Editing a nanobody against an Hpt domain-containing protein

An isoleucine stood out from a helix of the target, an Hpt domain-containing protein from Hyphomicrobiales, offering a greasy surface between a glutamate and a lysine. The starting binder, a nanobody, was modelled against this face. Every structure and binding effect described here came from computation, not measurement.

Target sequence: MAAFNIACEAPDSGPTPRPSGDRPIDLVHLAKQTGGDKNLEAEVLTIFAKQIRKAVHELPGLSGNAQVRLAHTIAGSAKGVGAFEVARTAEAIENKPGQARLLTAFTKAVVSVDSFIIGLNR

Starting nanobody: QVQLQESGGGLVQAGGSLRLSCVASGRIPSGAFMVWFRQAPGKERKFVAAINSWGSSYAESVKGRFTISRDNAKNTVHLQMNSLKPEDTAVYYCHSVDLQTFAKYWGKGTQVTVSS

The two are predicted to dock like this:
């Protein structure tokens, strides 16, 4: 959600498509969650990156309820940090486990987020 | 509402060790972050270490010397501090952040003083 006032979007008269440069993590969301503490944000993202890298490795070898449970956990964590595409693709796996196309979509979302987090640490 | 209580602070000579504990009065979900911060007099509060169920992270200044750990059964997080330096002197605060529920809690802090 756009911040109101100084950072507010200009008035617009219709639906505004999101810019093609939408980031893989909603940093405004993350700032609200961490109380604006930049050091905490960075460290939370570092731990989240470890989590999603491990998930990409582990999910294909899981089946049934185990895959659903891990996907559910990742979706929650991703929503928490503002990585909403990772959350969406994890939810898809949760709803329909064992689908290679969904695992591929999840992996692409994770790579995008991981690259973004690496870029923030530079 | 959860309350956090730190303990284990005190006076120690440089090169010594201390173990801080932070006990939560209620259950903190394992996915929630438990964090140690520290604040020297007149300085900004600085990140020290964080942990959740998926991993841990450390400020560069404490890597290799400090270890964060969590005992979910006891609702406790610990900070093992080895090879202490006078620069580690600060009030150490425990902090909990649950990103899914927005719950955030702070402890009252425990003093660590490292004499040269």
């Amino acid at each position: 959600m756009a911040a109101f006032n100084i950072a507010c979007e200009a008035p617009d008269s219709g639906p505004t498509p999101r810019p093609s440069g939408d980031r893989p993590i909603d940093l405004v969301h993350l700032a609200k969650q961490t109380g604006g503490d930049k050091n905490l944000e960075a460290e939370v993202l570092t731990i989240f990156a470890k989590q999603i890298r491990k998930a990409v490795h582990e999910l294909p070898g899981l089946s049934g309820n185990a895959q659903v449970r891990l996907a559910h956990t990742i979706a929650g964590s991703a929503k928490g940090v503002g990585a909403f595409e990772v959350a969406r693709t994890a939810e898809a796996i949760e709803n329909k486990p064992g689908q290679a196309r969904l695992l591929t979509a999840f992996t692409k979302a994770v790579v995008s987020v991981d690259s973004f987090i690496i870029g923030l640490n530079r | 509402q959860v309350q956090l209580q730190e303990s284990g602070g005190g006076l120690v000579q440089a090169g010594g060790s201390l173990r801080l504990s932070c006990v939560a009065s209620g259950r903190i979900p394992s996915g929630a972050f438990m964090v140690w911060f520290r604040q020297a007099p007149g300085k900004e509060r600085k990140f020290v270490a964080a942990i959740n169920s998926w991993g841990s992270s450390y400020a560069e200044s404490v890597k290799g010397r400090f270890t964060i750990s969590r005992d979910n059964a006891k609702n406790t997080v610990h900070l093992q501090m080895n090879s202490l330096k006078p620069e580690d002197t600060a009030v150490y605060y425990c902090h909990s952040v649950d990103l899914q529920t927005f719950a955030k809690y702070w402890g009252k802090g425990t003093q660590v003083t490292v004499s040269s």

Residues were numbered sequentially along each chain, without an antibody numbering scheme. The nanobody's CDR1 and CDR2 loops met the helix bearing that isoleucine, target Ile47, while CDR3 reached target Gln33, Gly76, Gly80 and Val81. All edits were in the nanobody. Each mutant was compared with the parent, the best design so far.

Mutant 1 combined p.Phe33Ser in CDR1 with p.Ser56Thr in CDR2. Phe33 had rested against target Val44 and Ile47, and the backbone of Ser56 had hydrogen-bonded to target Lys50. The result was a large predicted loss, with no reliable placement of the binder. Removing the ring plausibly uncovered a hydrophobic patch, though the paired edit prevented firm attribution.

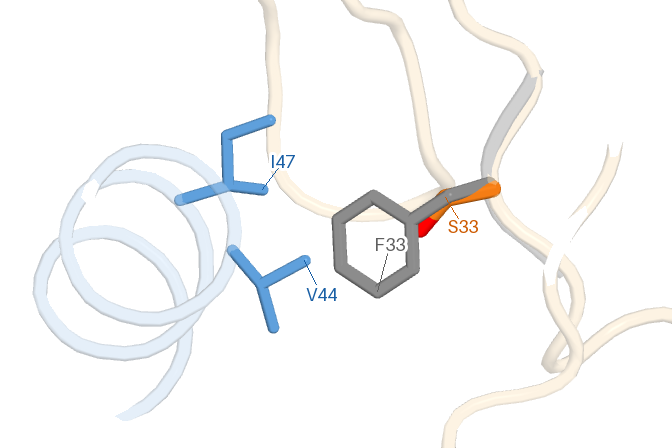
The p.Phe33Ser edit, overlaid on the parent's pose, is shown near target Val44 and Ile47, with the old side chain gray, the new one orange and target residues blue. These views use one predicted model apiece and draw its polar contacts as dashes; the discussion ignores those that don't recur across predictions.

Mutant 2 carried p.Phe33Trp and p.Phe102Tyr, enlarging the ring over target Val44 and Ile47 and adding a hydroxyl to a CDR3 ring beside target Gln33. It was expected to be a much weaker binder. Its position was uncertain, but tryptophan may have been too broad for the space.

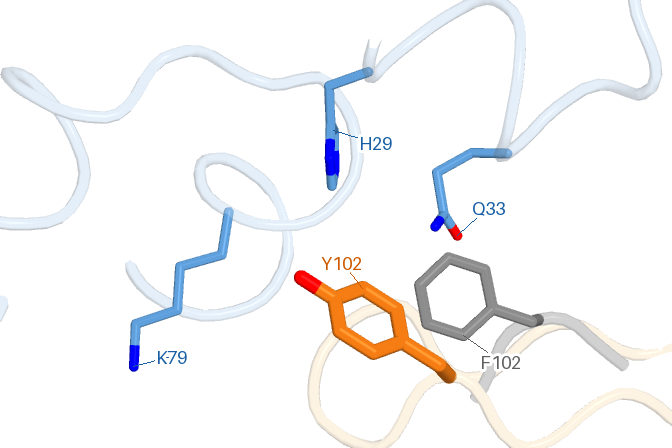
The p.Phe102Tyr edit is shown with target His29, Gln33 and Lys79.

Mutant 3 paired p.Ala50Lys with p.Leu99Ile. Ala50 in CDR2 had grazed target Ile47. Leu99 in CDR3 had nestled against target Gln33, Gly80 and Val81, its backbone hydrogen-bonding to that glutamine. The edits were predicted to impair binding severely, and no dependable complex emerged. Either a charge beside a nonpolar surface or isoleucine's branching near the backbone could have spoiled the fit.

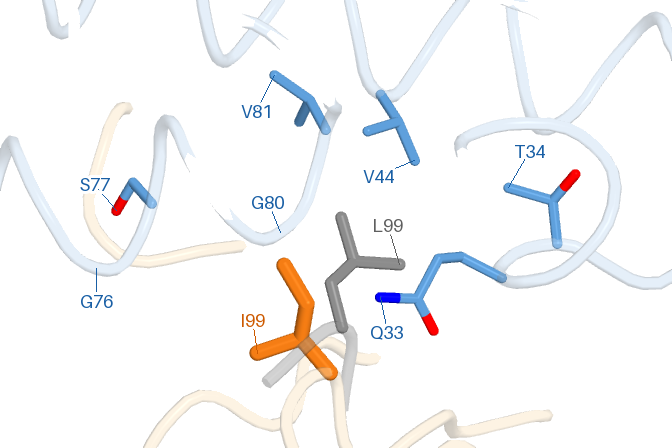
The p.Leu99Ile edit is overlaid on the parent's pose near target Gln33, Gly80 and Val81.

Mutant 4 introduced p.Ile51Arg in CDR2 and p.Val97Ala in CDR3. Ile51 had brushed target Ile47, and Val97 had just reached target Gln33 and Leu40. This was a far poorer predicted binder, without a settled pose. Arginine may have disturbed the loop's hydrophobic support, while alanine offered less surface to the target leucine.

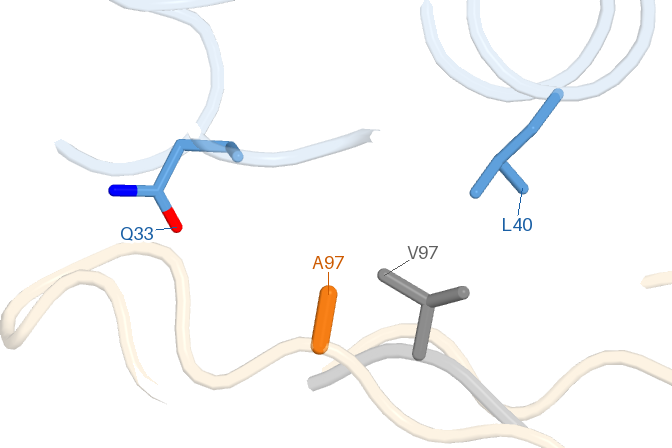
The p.Val97Ala edit is shown with target Gln33 and Leu40.

Mutant 5 made p.Ile51Met and p.Val97Glu at the same lightly contacting positions, near target Ile47 and target Gln33 and Leu40, respectively. The pair was expected to reduce affinity sharply. No convincing pose was found; burying a carboxylate beside leucine would be costly, although methionine may have contributed.

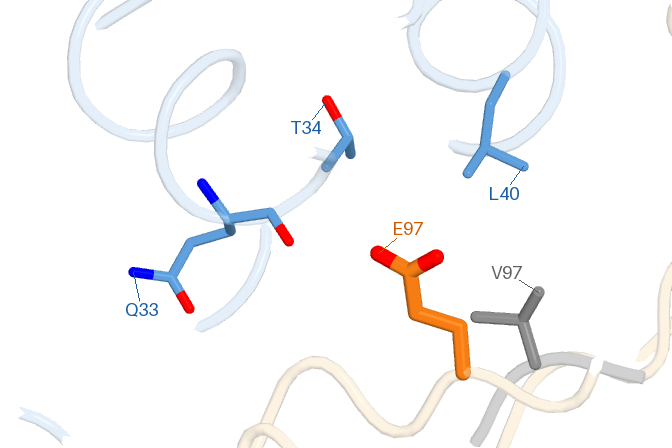
The p.Val97Glu edit is shown with target Gln33, Thr34 and Leu40.

Mutant 6 joined p.Ser56Val to p.Leu99Asp, changing the residues whose backbones had bonded to target Lys50 and Gln33. A large predicted loss followed, and the binding arrangement became unclear. Aspartate, short and charged, seemed a poor substitute for leucine against target Gly80 and Val81.

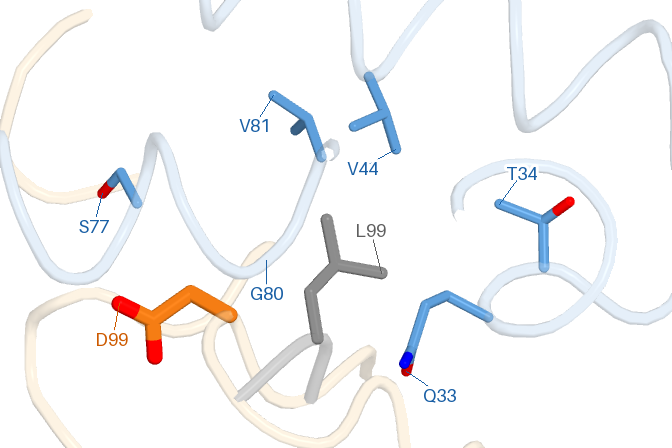
The p.Leu99Asp edit is shown with target Gln33, Gly80 and Val81.

Mutant 7 combined p.Ser57Phe with p.Phe102Tyr. Ser57 in CDR2 had hydrogen-bonded to target Glu43 and lain against target Ile47; Phe102 had met target Gln33. The mutant was expected to be a far weaker binder and could not be placed with confidence. Phenylalanine lacked serine's hydroxyl and probably crowded the helix, though the tyrosine's share was unknown.

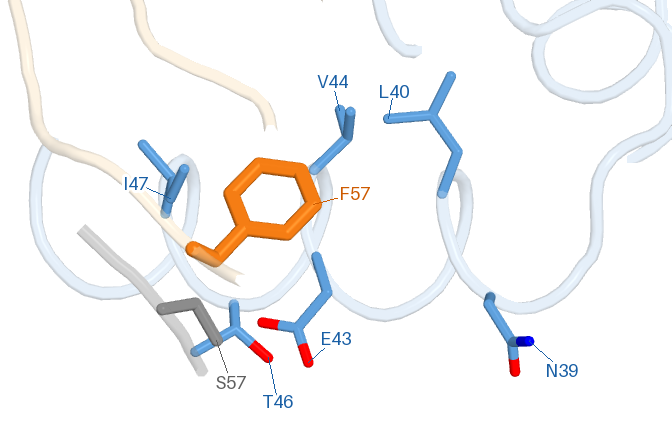
The p.Ser57Phe edit is shown with target Glu43, Thr46 and Ile47.

Mutant 8 carried p.Ser56Glu and p.Ser57Thr, replacing the serines that had bonded to target Lys50 and Glu43. These edits were predicted to impair binding, and the pose was unreliable. Glutamate might have paired with the lysine, but nothing established that. Threonine kept a hydroxyl, yet its extra methyl may have been awkward so close to the helix.

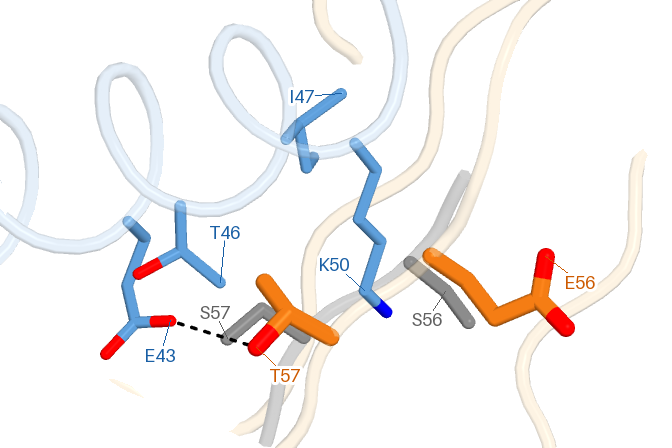
The p.Ser56Glu and p.Ser57Thr edits are shown with target Glu43, Ile47 and Lys50.

Mutant 9 made p.Ala32Thr and p.Phe33Tyr in CDR1. Ala32 had made no lasting contact, while Phe33 had covered target Val44 and Ile47. The pair brought a predicted gain, and this mutant became the parent. Tyr33 covered the same patch and Thr32 stayed clear of the target. Keeping the ring's shape probably preserved the fit, but the contacts did not explain the improvement.

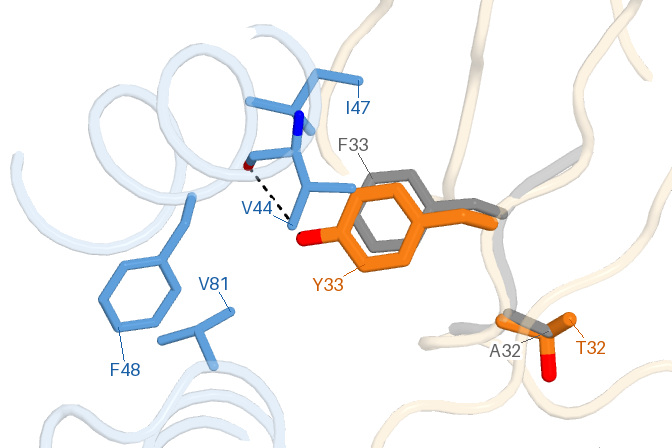
The p.Ala32Thr and p.Phe33Tyr edits are shown with target Val44, Ile47, Phe48 and Val81.

Mutant 10 paired p.Val35Ile in CDR1 with p.Gln100Thr in CDR3. Val35 had leaned on target Leu40, and Gln100 on target Gly76. It was a much poorer predicted binder, with no trustworthy pose. Isoleucine may have overfilled a snug contact, or threonine may have been too short to reach the glycine.

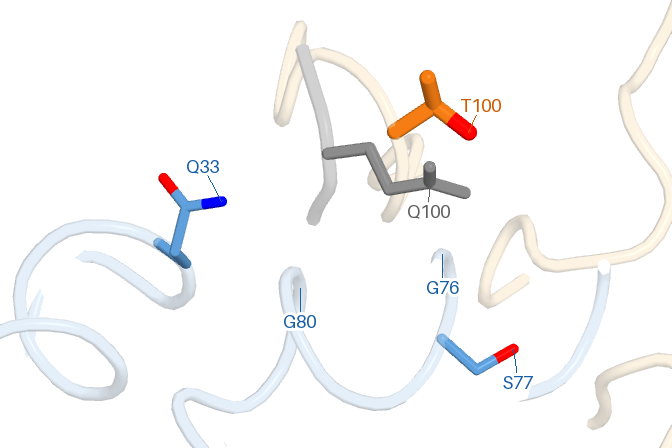
The p.Gln100Thr edit is overlaid on the parent's pose near target Gly76, Ser77 and Gly80.

Mutant 11 introduced p.Gly55Asp and p.Leu99Thr. Gly55 in CDR2 had skimmed target Ile47, and Leu99 had sat against target Gln33, Gly80 and Val81. The edits were expected to reduce affinity greatly, leaving the complex ill defined. Losing glycine could have strained the turn, and threonine lacked leucine's nonpolar reach.

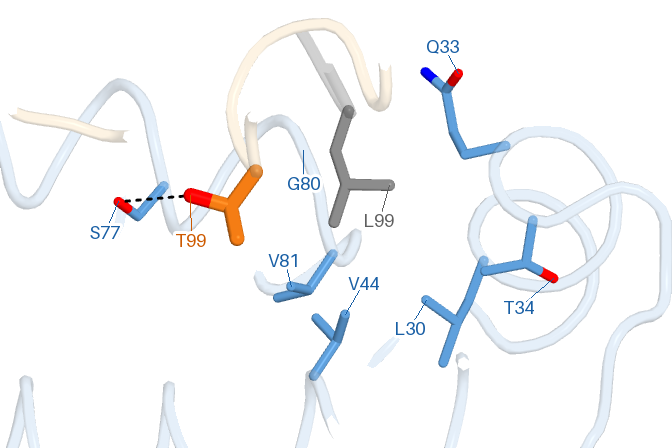
The p.Leu99Thr edit is shown with target Gln33, Gly80 and Val81.

Mutant 12 changed CDR2 with p.Asn52Trp and p.Trp54Tyr. Asn52 had lightly touched target Ile47, while Trp54 had lain across target Gln51 and Thr73. The predicted loss was large, and no clear pose remained. Moving the bulk along the loop may have crowded the isoleucine while covering less of the neighbouring surface.

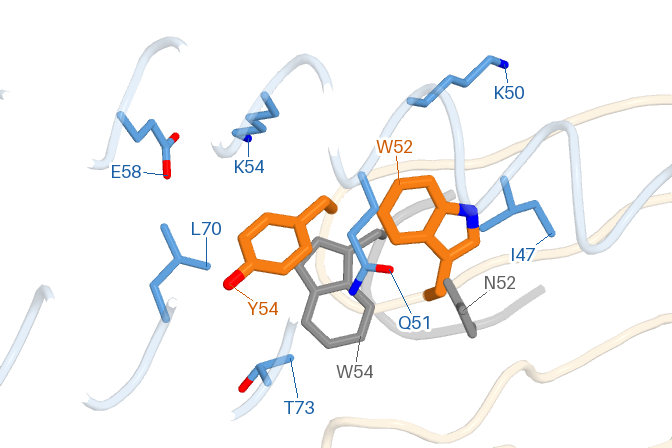
The p.Asn52Trp and p.Trp54Tyr edits are shown with target Ile47, Gln51 and Thr73.

Mutant 13 combined p.Tyr33Ala with p.Tyr58Phe. Tyr33 had covered target Val44 and Ile47, and Tyr58 in CDR2 had grazed target Glu43. The mutant was expected to be a much weaker binder, and its placement was doubtful. Losing a whole ring from the hydrophobic patch seemed a likelier cause than losing a peripheral hydroxyl.

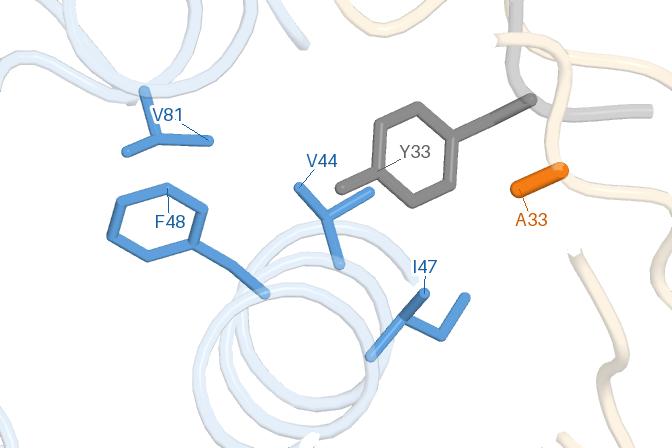
The p.Tyr33Ala edit is shown with target Val44, Ile47, Phe48 and Val81.

Mutant 14 made p.Val97Leu and p.Thr101Ser in CDR3. Val97 had only brushed target Gln33 and Leu40, and Thr101 had no persistent contact. The pair was expected to enhance affinity and was carried forward. Leu97 also lightly reached target Thr34 and Val44, whereas Ser101 stayed away. A longer nonpolar side chain may have filled spare room, consistent with the predicted losses involving alanine and glutamate here, though neither edit was tested alone.

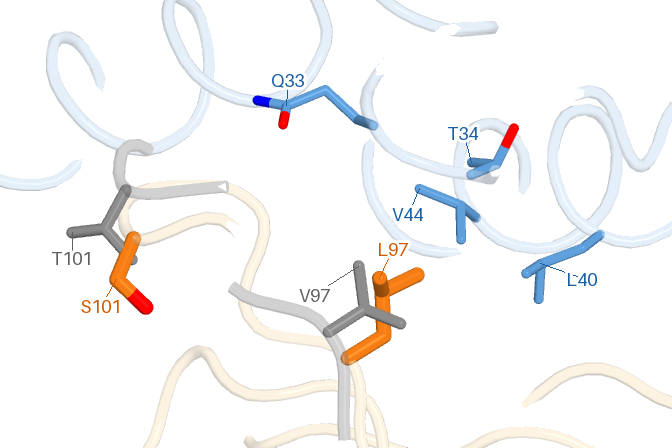
The p.Val97Leu and p.Thr101Ser edits are shown with target Gln33, Thr34, Leu40 and Val44.

Mutant 15 carried p.Ser56Ile and p.Tyr58Lys. Ser56 had bonded through its backbone to target Lys50, and Tyr58 had skimmed target Glu43. Predicted binding was essentially unchanged, so the parent stayed. Both contacts survived, although binder Ser57 lost a contact it had acquired with target Thr46. A backbone bond can tolerate different side chains, which suggested that earlier predicted losses involving position 56 owed more to the accompanying edits.

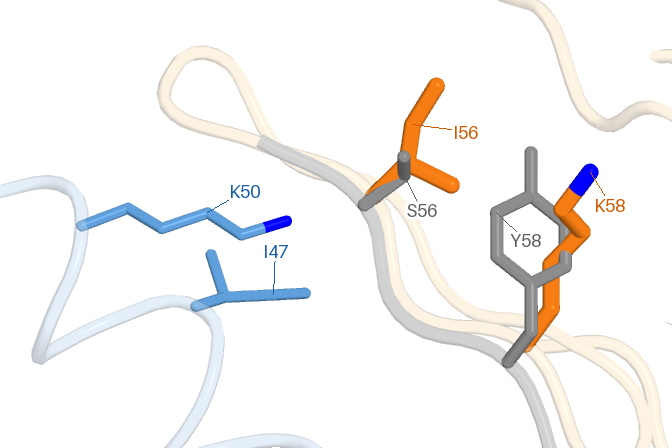
The p.Ser56Ile and p.Tyr58Lys edits are shown with target Ile47 and Lys50.

Mutant 16 paired p.Tyr33Ile with p.Ser57Lys. Tyr33 had rested on target Val44 and Ile47; Ser57 had bonded to target Glu43 beside target Thr46 and Ile47. The edits were predicted to impair binding markedly, and no credible pose resulted. Isoleucine probably could not mimic a flat ring, and lysine may have been too long despite complementing the glutamate's charge.

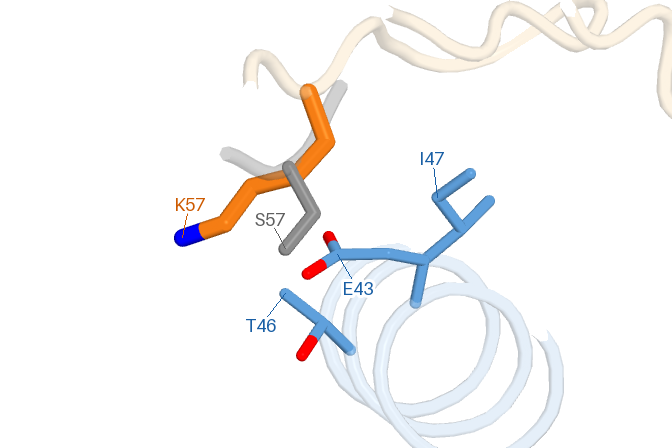
The p.Ser57Lys edit is shown with target Glu43, Thr46 and Ile47.

Mutant 17 introduced p.Ser57Asn and p.Gln100Asn, at the serine bonded to target Glu43 and the glutamine lying against target Gly76. It was a poorer predicted binder. Asn57 kept the hydrogen bond and met target Thr46 and Ile47, but fitted less closely against the glutamate. Asn100 only grazed target Gly76 and Gly80, and binder framework Phe47 lost contact with target Leu40. The interface had apparently loosened.

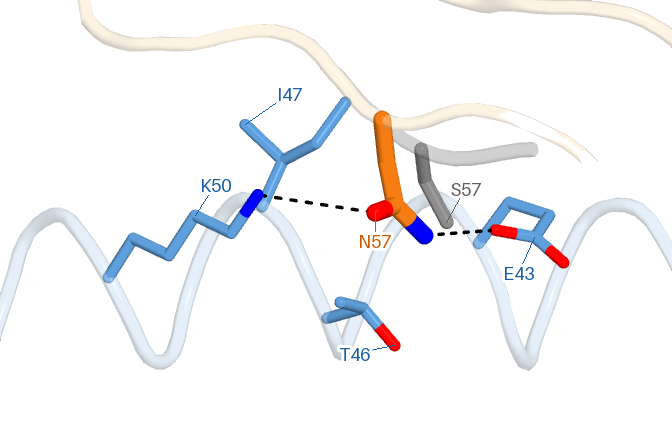
The p.Ser57Asn edit is shown with target Glu43, Thr46, Ile47 and Lys50.

Mutant 18 made p.Phe102Gly and p.Ala103Asp in CDR3. Phe102 had pressed against target Gln33, while Ala103 had no steady contact. The edits were predicted to improve binding, and both entered the parent. Gly102 only brushed the glutamine, Asp103 made no lasting contact, and binder Ser57 no longer lay against target Thr46. The contacts did not explain the predicted gain; perhaps glycine let the loop settle more comfortably.

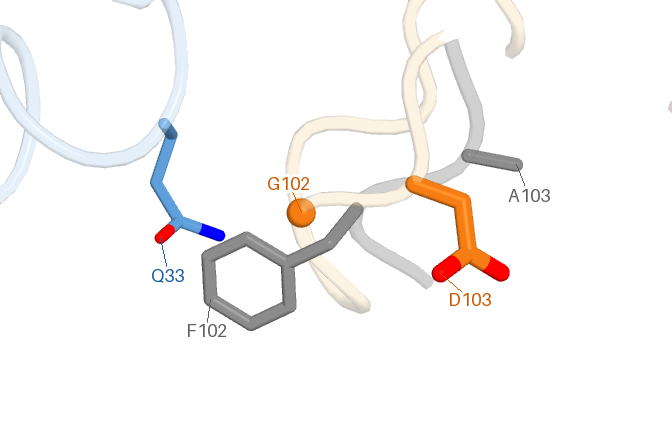
The p.Phe102Gly and p.Ala103Asp edits are shown with target Gln33.

Mutant 19 combined p.Ser30Asp and p.Gly31Thr in CDR1, where neither old residue had consistently touched the target. It was expected to be a stronger binder and replaced the parent. Thr31 lightly met target Thr73 and Ser77, while Asp30 stayed clear. A small polar side chain may have suited that polar rim, or the pair may have steadied the loop.

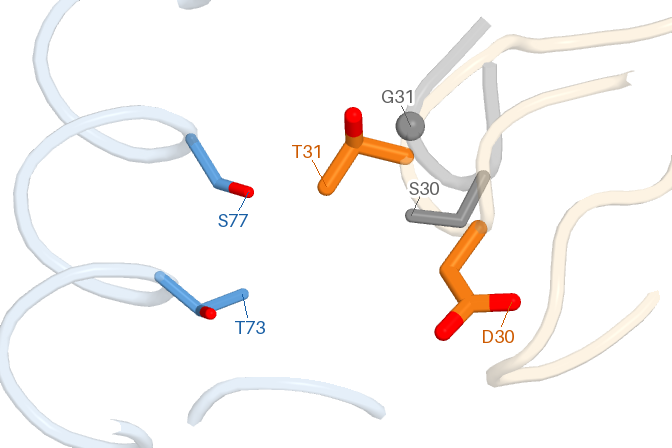
The p.Ser30Asp and p.Gly31Thr edits are shown with target Thr73 and Ser77.

Mutant 19 was the best design overall, a far better predicted binder than the start, with a confidently modelled interface. It retained p.Ser30Asp, p.Gly31Thr, p.Ala32Thr, p.Phe33Tyr, p.Val97Leu, p.Thr101Ser, p.Phe102Gly and p.Ala103Asp.

Final nanobody: QVQLQESGGGLVQAGGSLRLSCVASGRIPDTTYMVWFRQAPGKERKFVAAINSWGSSYAESVKGRFTISRDNAKNTVHLQMNSLKPEDTAVYYCHSLDLQSGDKYWGKGTQVTVSS

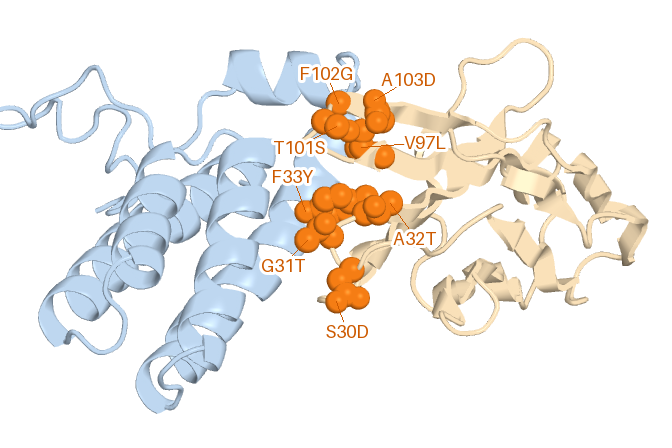
The whole final complex is shown with the target pale blue, the binder pale orange and side chains that differ from the start as orange spheres.

The predictions favored nonpolar cover for the target's hydrophobic patch: tyrosine or phenylalanine at binder position 33 over target Val44 and Ile47, and binder Val35, Leu97 and framework Phe37 and Phe47 around target Leu40. They also favored keeping binder Leu99 against target Gly80 and Val81, Trp54 across target Gln51 and Thr73, and Gln100 long enough to reach target Gly76.

Among polar contacts, they favored a small hydrogen-bond donor, serine, at binder position 57 facing target Glu43. The backbones of binder residues 56 and 99 bonded to target Lys50 and Gln33, and in the final model binder Lys104 bonded to the backbone of target Gln33 and lay against target Thr34. Binder positions 56 and 58 tolerated change, and position 102 needed no ring.

Because every edit came with a partner, the cautions remained inferences. The predictions disfavored removing or broadening the ring at binder position 33, enlarging Ser57, replacing Leu99, and shrinking or charging position 97.